Designing an antibody Fv against a Rhodanobacter DUF2188 protein

The surface this antibody covers consists of beta strands and neighbouring loops, with a mix of hydrophobic and charged side chains. It belongs to a DUF2188 domain-containing protein from Rhodanobacter.

Target sequence: MEIFYIPLNADAKHGWTIPIPRDGEKQFATRLEALAFARKLAQEESSIKRENNYLCVEGGDRRWRLFTADLMPVAE

Starting Fv: VH: QITLKESGPTLVKPTQTLTLTCTFSGFSLFEQGGFASWIRQPPGKALEWLASIYGGVLIFYNPSLKSRLTVTKDTSKNQVVLTMTNMDPVDTATYYCARIRRLYLDYWGQGTLVTVSS VL: DIQMTQSPSSLSTSVGDRVTITCRASQDISDKLAWYQQKPGKAPKLLIYDASRLQSGVASRFSGSGSGTDFTFTISSLQPEDVATYFCQQTFRDSWTFGQGTKLEIK

Computed backbone of the complex, before any changes:
């Protein structure tokens, strides 16, 4: 299982960094690009591992919310 | 400062149900993308993962113990609760709760020793 | 179930020595491996995650390497405070397993 973290704000030096299993990481200048890549990667990892993978996204209220790879909220 | 603390009985009789509570302090770990896990360690033995909770409905259990374990979350109290049924002397262990970050356990409670004996 | 096997089960070495501990997974776990340090009577402490990444606040003498099934944990120069039991853990599946542990002592 993978959880990809998407913070609200960029790192000053690296922007948004998404880890790639066995292949280091990839950096993005925009949050939207990082989110799209993480979603695609979560879907690919679900097929390989035969397990669900998730996105954890920081909202403007500083709360982190969990989503499926299809961007559906995980119920609390 | 983020802290986790296990609370509950330290002595349980065989066949009884154990209930342990993990209380988070410092702020809500669930709202900061943190999740929780329960781990135990028999005296002088290896760590054994029991369960992980990522939300109210996304919960994973150790397959060998699954029929005996229940984990629930109480967000109003900032707590996670472990219930383990039909306790046996072999279940004597130190029980830990820990925060999950990036699928790893970065903050641990101090642990509570639970002894199962008559 | 993914079994994690550590080697050696114990070792005794001198301050300043290089220490190497290995962890072998029963199947390919990618880089989804952590290393923990546990001192007697204390909770474990996370040292290394994703096989090779150093946790914040952990001394640089600790390192990890490997992927797939074979992983290595290294202390470049053993210090007295490093006397502990060390555990590996896989997080590749949603069902987690720990290694048996390696007890490290000073001669």
């Amino acid at each position: 299982m993978e959880i990809f973290y998407i913070p609200l704000n960029a790192d000053a030096k690296h922007g948004w960094t998404i880890p790639i299993p066995r292949d280091g990481e990839k950096q993005f200048a925009t949050r939207l690009e990082a989110l799209a890549f993480a979603r695609k990667l979560a879907q690919e990892e679900s097929s390989i591992k035969r397990e669900n993978n998730y996105l954890c996204v920081e909202g403007g209220d500083r709360r982190w919310r969990l989503f499926t790879a299809d961007l559906m909220p995980v119920a609390e | 400062q983020i802290t986790l603390k296990e609370s509950g009985p330290t002595l349980v009789k065989p066949t009884q149900t154990l209930t342990l509570t993990c209380t988070f302090s410092g702020f809500s770990l669930f709202e900061q993308g943190g999740f929780a896990s329960w781990i135990r360690q028999p005296p002088g033995k290896a760590l054994e993962w029991l369960a992980s909770i990522y939300g109210g409905v996304l919960i994973f259990y150790n397959p060998s113990l699954k029929s005996r374990l229940t984990v629930t979350k109480d967000t109003s109290k900032n707590q996670v609760v472990l219930t383990m049924t039909n306790m046996d002397p072999v279940d004597t262990a130190t029980y830990y709760c820990a925060r999950i970050r990036r699928l790893y356990l970065d903050y641990w409670g101090q642990g509570t020793l639970v002894t199962v004996s008559s | 179930d993914i079994q994690m096997t550590q080697s050696p089960s114990s070792l005794s070495t001198s301050v300043g020595d290089r220490v190497t501990i290995t962890c072998r997974a029963s199947q390919d776990i990618s880089d989804k491996l952590a290393w923990y340090q546990q001192k007697p009577g204390k909770a474990p402490k996370l040292l290394i995650y994703d096989a090779s990444r150093l946790q914040s606040g952990v001394a640089s003498r600790f390192s990890g390497s490997g992927s797939g099934t074979d992983f290595t944990f290294t202390i470049s120069s053993l210090q007295p405070e490093d006397v502990a039991t060390y555990f590996c853990q896989q997080t590749f599946r949603d069902s987690w397993t720990f290694g048996q542990g390696t007890k490290l002592e000073i001669k």

All structures and outcomes here are computed, not measured. Binder residues are marked HC (heavy chain) or LC (light chain), and unmarked residues are the target's. Numbering is sequential along each chain. Each candidate is built on and compared with the reference, the best design so far.

1. What happens when HC F60M, HC R102Y and LC S30E are combined? Prediction: the candidate comes out behind. In the reference, HC Phe60 rests against Met1, HC Arg102 lies against Tyr5, and LC Ser30 hydrogen-bonds to Arg22. The candidate cannot be placed reliably, so the fate of these contacts is unknown.

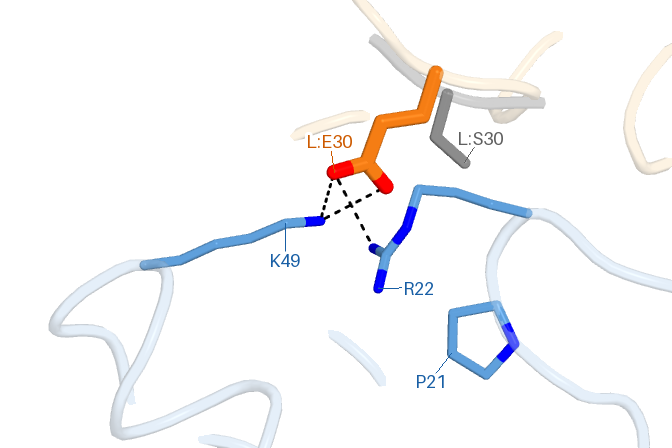
LC S30E near Pro21, Arg22 and Lys49, with the old side chain gray, the new one orange and target residues blue. Each close-up shows one of several predicted models, with close polar atoms joined by dashes; only those that persist from model to model count as bonds in the text.

2. How does HC G55Y fare in CDR-H2? Prediction: it is expected to hurt. The glycine only grazes Ala75, and the tyrosine version has no dependable pose. A rigid aromatic ring may be hard to fit here.

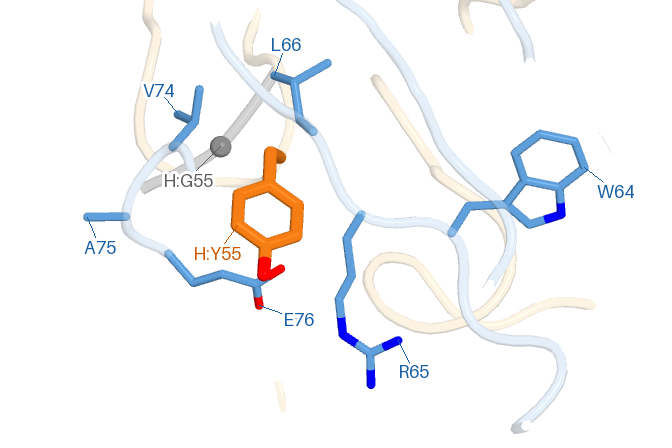
HC G55Y on the reference pose, near Trp64, Leu66 and Ala75.

3. What does LC D94Y do in CDR-L3? Prediction: the modelled interface deteriorates. The aspartate sits near Glu51, another negative charge, but replacing it with tyrosine leaves the docking uncertain. Removing a likely repulsion is not enough.

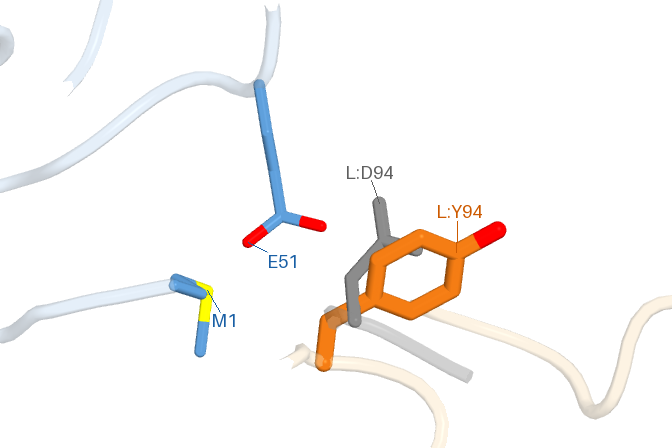
LC D94Y beside Met1 and Glu51.

4. What about HC G33W, HC R102N and LC R93Q together? Prediction: a loss. Beforehand, HC Gly33 brushes Trp64, HC Arg102 contacts Tyr5, and LC Arg93 skims Met1, Lys49 and Glu51. No trustworthy arrangement emerges, and no single mutation can be blamed.

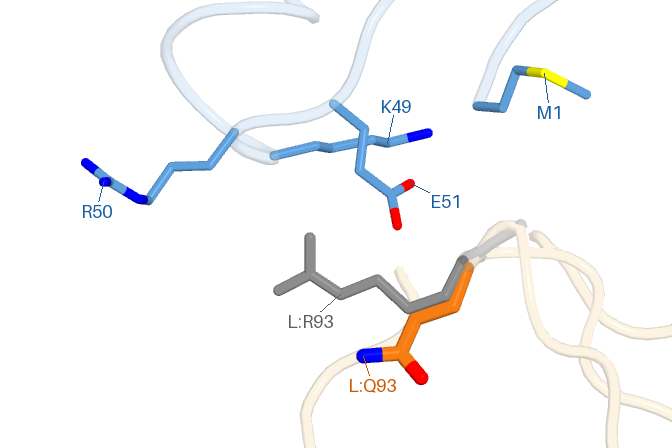
LC R93Q on the reference pose, near Met1, Lys49 and Glu51.

5. Does LC F92Y make a difference? Prediction: a large gain, making this the reference. Like the phenylalanine, LC Tyr92 leans on Lys49 and shares a backbone hydrogen bond with Met1. Elsewhere, LC Asp31 gains a hydrogen bond to the Arg22 backbone. The added hydroxyl may act indirectly, since the unchanged local contacts do not explain the gain.

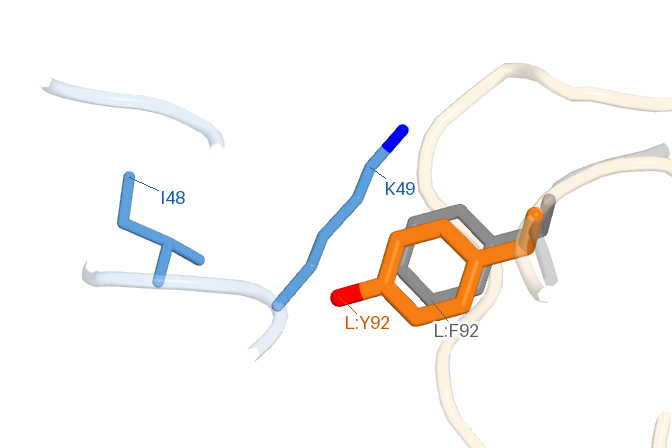
LC F92Y beside Ile48 and Lys49.

6. Where do HC L58W, LC S30T and LC D94N lead? Prediction: the design falls far behind. In the reference, HC Leu58 nestles against Tyr54 and Val74, LC Ser30 touches Arg22, and LC Asp94 neighbours Glu51. Tryptophan might crowd the leucine's site, but the new structure is too uncertain to tell.

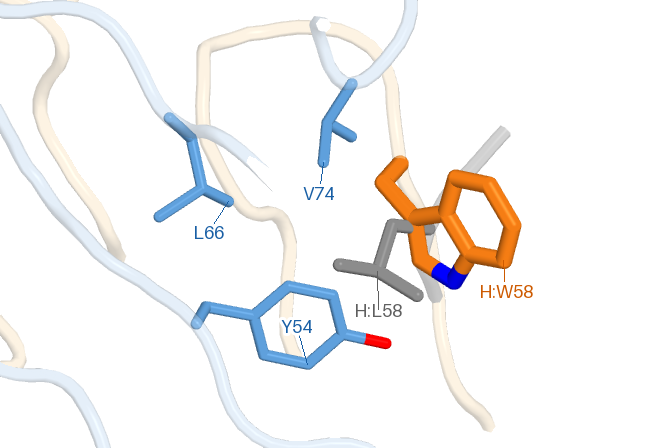
HC L58W on the reference pose, near Tyr54, Leu66 and Val74.

7. What follows from HC Q32M, HC V57W and LC D31Y? Prediction: a large loss. HC Met32 still only brushes Trp64, while HC Trp57 gains packing against Val74 and Ala75. LC Tyr31, however, loses the hydrogen bond to Arg22. Backbone hydrogen bonds from HC Glu31 to Trp64 and HC Gly33 to Tyr5 also vanish, as does the HC Leu58 contact with Val74. These losses probably outweigh the new packing.

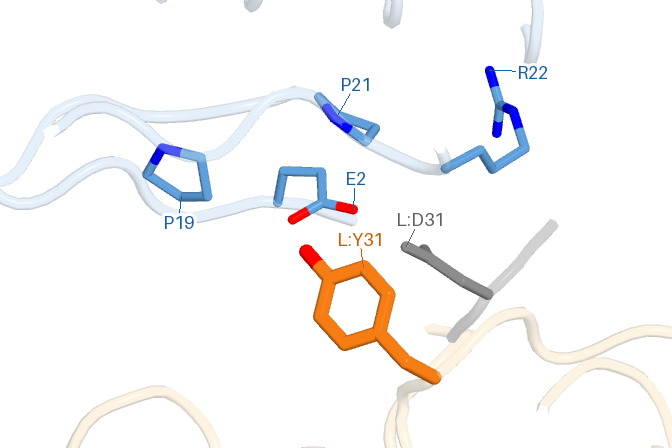
LC D31Y near Glu2, Pro21 and Arg22.

8. How does CDR-H3 respond to HC I100W? Prediction: the modelled interface deteriorates sharply. The isoleucine hardly reaches Tyr5, and with tryptophan the antibody finds no convincing position. The larger ring may disturb the loop's shape.

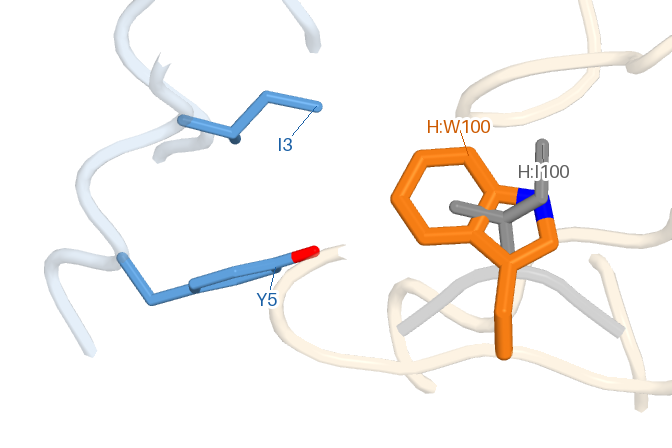
HC I100W beside Ile3 and Tyr5.

9. What is the effect of HC F35V in CDR-H1? Prediction: it is expected to hurt badly. The phenylalanine makes a hydrophobic contact with Ile3. The valine version gives no reliable complex, leaving the size of the loss unexplained.

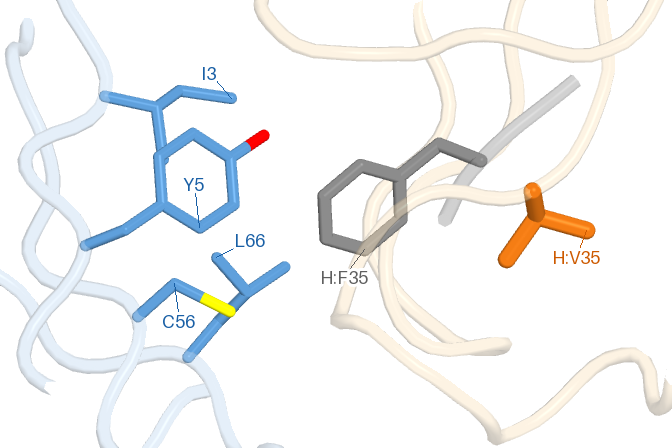
HC F35V near Ile3, Tyr5, Cys56 and Leu66.

10. How does LC D94S compare with the reference? Prediction: it comes out far behind. Serine removes the negative charge beside Glu51, yet the placement becomes doubtful. The contacts do not show why.

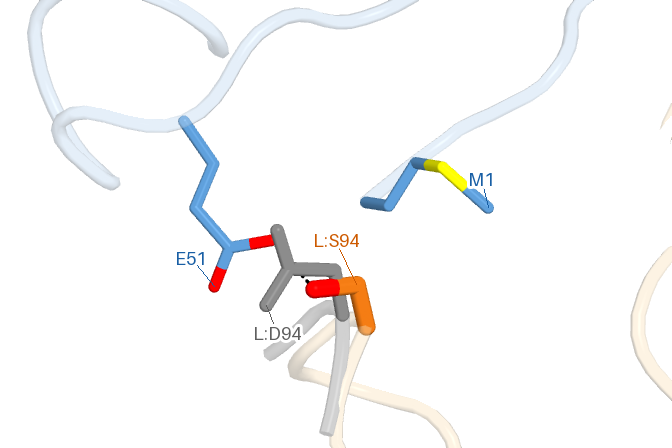
LC D94S beside Met1 and Glu51.

11. What if CDR-H3 takes HC R101E, HC R102G and HC L103F? Prediction: a steep loss. Both arginines lie against Tyr5, HC Arg102 also bonding to it through its backbone, and HC Leu103 covers Met1, Glu2 and Ile3. The replacements yield no credible pose, and their effects on charge, flexibility and bulk cannot be separated.

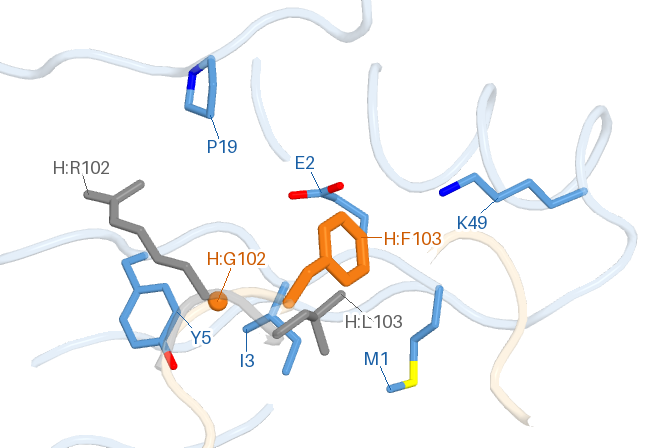
HC L103F and HC R102G on the reference pose, near Met1, Glu2, Ile3 and Tyr5.

12. What comes of LC D31N, LC Y92F and LC R93S? Prediction: the modelled interface deteriorates greatly. LC Asn31 lets go of Arg22, and LC Phe92 keeps Lys49 but loses the Met1 hydrogen bond. LC Ser93 gives up the arginine's salt bridge with Glu51 and its bond to the Lys49 backbone. Losing these polar links together plausibly explains the result.

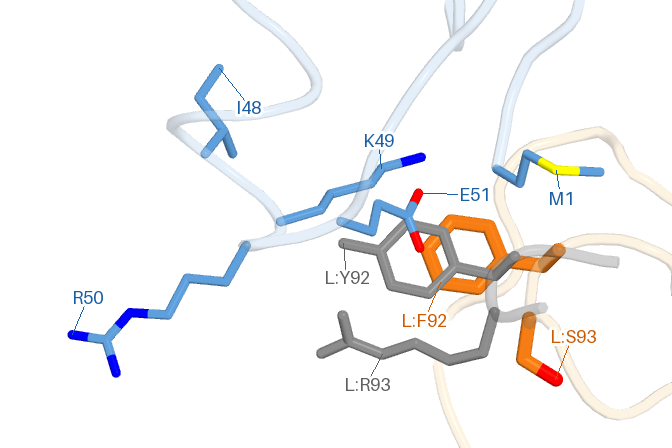
LC Y92F and LC R93S near Met1, Lys49 and Glu51.

13. How do HC G33P, HC G55L and LC D94S fare together? Prediction: they come out ahead and are carried forward. HC Pro33 trades a backbone hydrogen bond to Tyr5 for packing against Tyr5, Cys56 and Trp64. HC Leu55 reaches Trp64, Arg65 and Leu66, where glycine only grazed Ala75. LC Ser94 touches Met1 and hydrogen-bonds to Glu51, replacing a like-charge pairing. Better hydrophobic coverage seems to offset the lost links from HC Glu31 to Trp64 and HC Arg102 to Tyr5. Since LC D94S alone is a large predicted loss, its companions appear to matter.

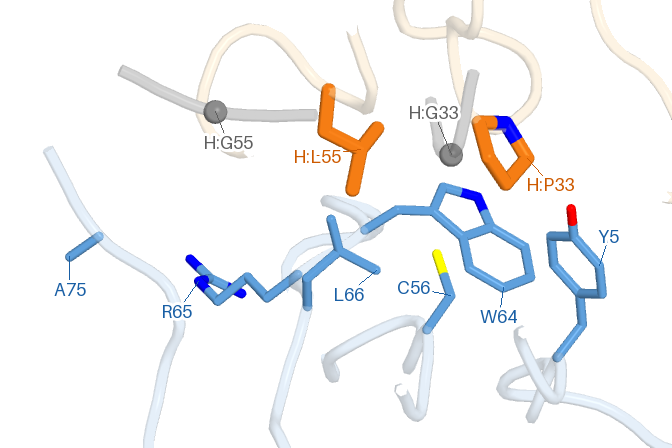
HC G33P and HC G55L near Tyr5, Cys56, Trp64, Arg65 and Leu66.

14. What do HC E31Y, HC V57M and LC R93D bring? Prediction: they are expected to hurt. HC Tyr31 reaches Arg62, and HC Met57 shifts from Val74 to Ala75, adding a backbone hydrogen bond. But LC Asp93 loses the arginine's hold on Lys49, and LC Ser94 leaves Met1. An acid near Glu51 may be a poor match.

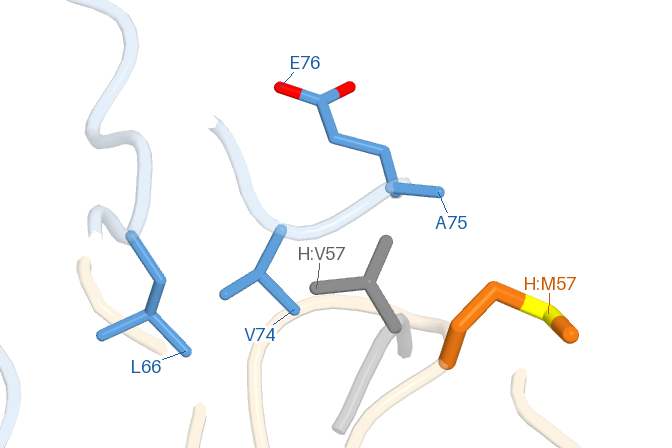
HC V57M beside Leu66, Val74 and Ala75.

15. And HC E31L with HC P33I and LC R93Y? Prediction: a large loss. HC Glu31 contributes little contact, but HC Pro33 fits against Tyr5, Cys56 and Trp64, and LC Arg93 bonds to the Lys49 backbone. Disturbing either site could be costly, though no firm pose confirms it.

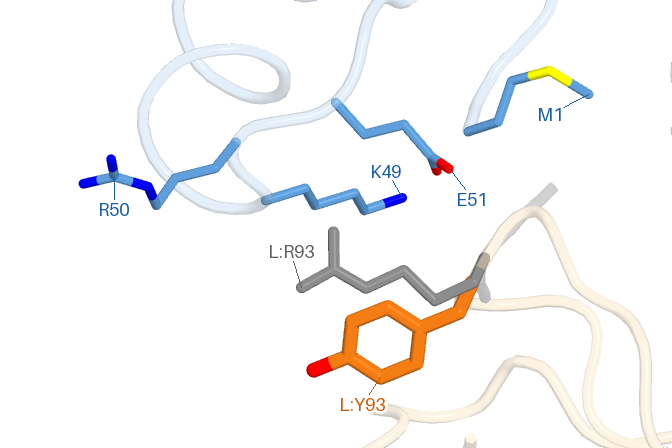
LC R93Y on the reference pose, near Met1, Lys49 and Glu51.

16. What changes with HC F35G, LC K32R and LC R53K? Prediction: about level, so the reference stays. HC Gly35 loses the ring's contacts with Ile3 and Tyr5, LC Arg32 preserves the Glu2 salt bridge, and LC position 53 has no lasting contact either way. LC Tyr92 adds a backbone hydrogen bond to Lys49. Despite candidate 9, HC Phe35 appears dispensable in this setting.

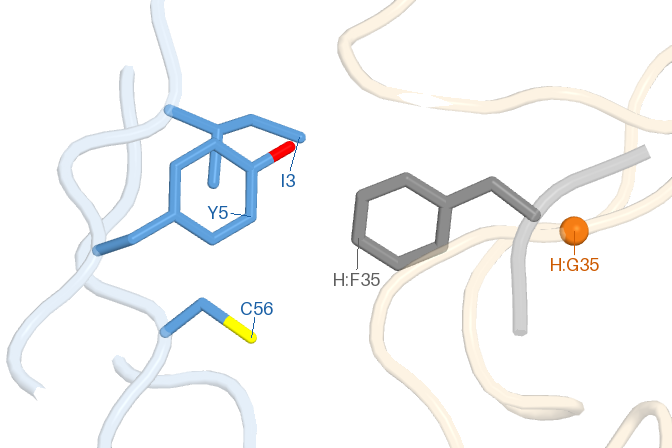
HC F35G near Ile3, Tyr5 and Cys56.

17. What results from HC F60N, LC S30D and LC D31T? Prediction: the modelled interface improves, and this becomes the reference. Both LC positions previously only skimmed Arg22. Now LC Asp30 forms a salt bridge with it, bonds to its backbone and touches Pro21, while LC Thr31 lies against Arg22 and Asp23 and bonds to the latter's backbone. This polar fit probably outweighs the fainter Met1 contact of HC Asn60 and the new proximity of LC Asp50 to the like-charged Asp23.

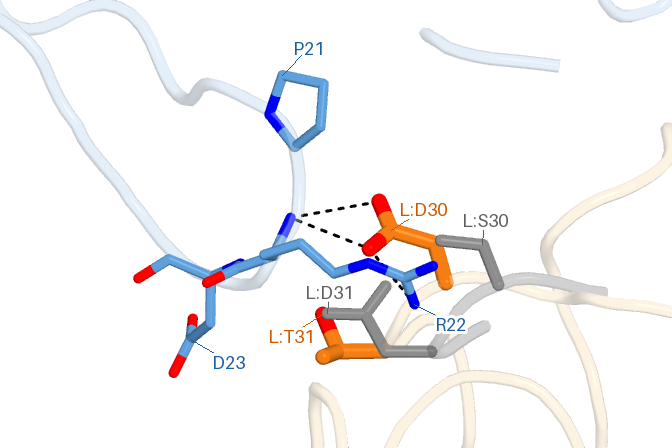
LC S30D and LC D31T beside Pro21, Arg22 and Asp23.

18. What does HC Q32S do? Prediction: essentially no change, and the reference is kept. Glutamine and serine both merely brush Trp64, suggesting this side chain matters little.

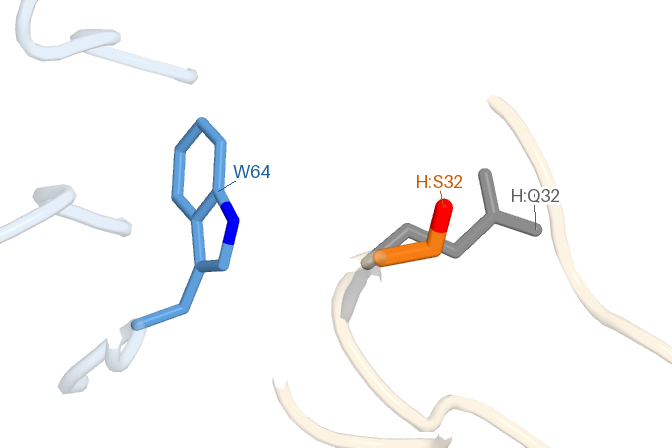
HC Q32S beside Trp64.

The best design is candidate 17, carrying HC G33P, G55L and F60N with LC S30D, D31T, F92Y and D94S. It comes out far ahead of the start in the prediction, with moderate confidence in its interface.

Final Fv: VH: QITLKESGPTLVKPTQTLTLTCTFSGFSLFEQPGFASWIRQPPGKALEWLASIYLGVLINYNPSLKSRLTVTKDTSKNQVVLTMTNMDPVDTATYYCARIRRLYLDYWGQGTLVTVSS VL: DIQMTQSPSSLSTSVGDRVTITCRASQDIDTKLAWYQQKPGKAPKLLIYDASRLQSGVASRFSGSGSGTDFTFTISSLQPEDVATYFCQQTYRSSWTFGQGTKLEIK

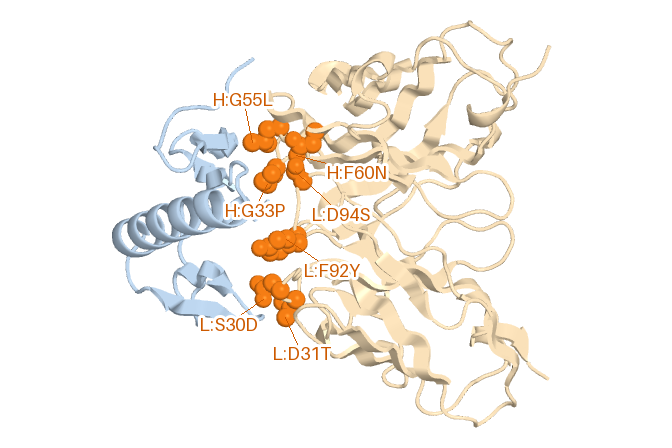
The final complex, with the target pale blue, the binder pale orange and side chains that differ from the start as orange spheres.

Over the target's strands, the predictions favor compact hydrophobic side chains: HC Pro33 against Tyr5, Cys56 and Trp64, HC Leu55 along Trp64 to Leu66, HC Leu58 against Tyr54 and Leu66, and HC Leu103 over Met1 to Ile3. The untested HC Tyr54 adds aromatic cover for Met1 and Ile3.

Around that patch, they favor polar partners. LC Asp28 and LC Asp30 pair with Arg22, LC Thr31 and LC Arg53 meet Asp23, and a positive charge at LC position 32 faces Glu2. In CDR-L3, LC Tyr92, LC Arg93 and LC Ser94 together engage Met1, Lys49 and Glu51. Only the benefit of LC F92Y is shown in isolation.

The predictions disfavor new aromatic bulk at HC positions 55 and 100 or LC position 94, combinations that replace LC Arg93 or rewrite CDR-H3, and changing LC Asp94 alone merely to remove its charge.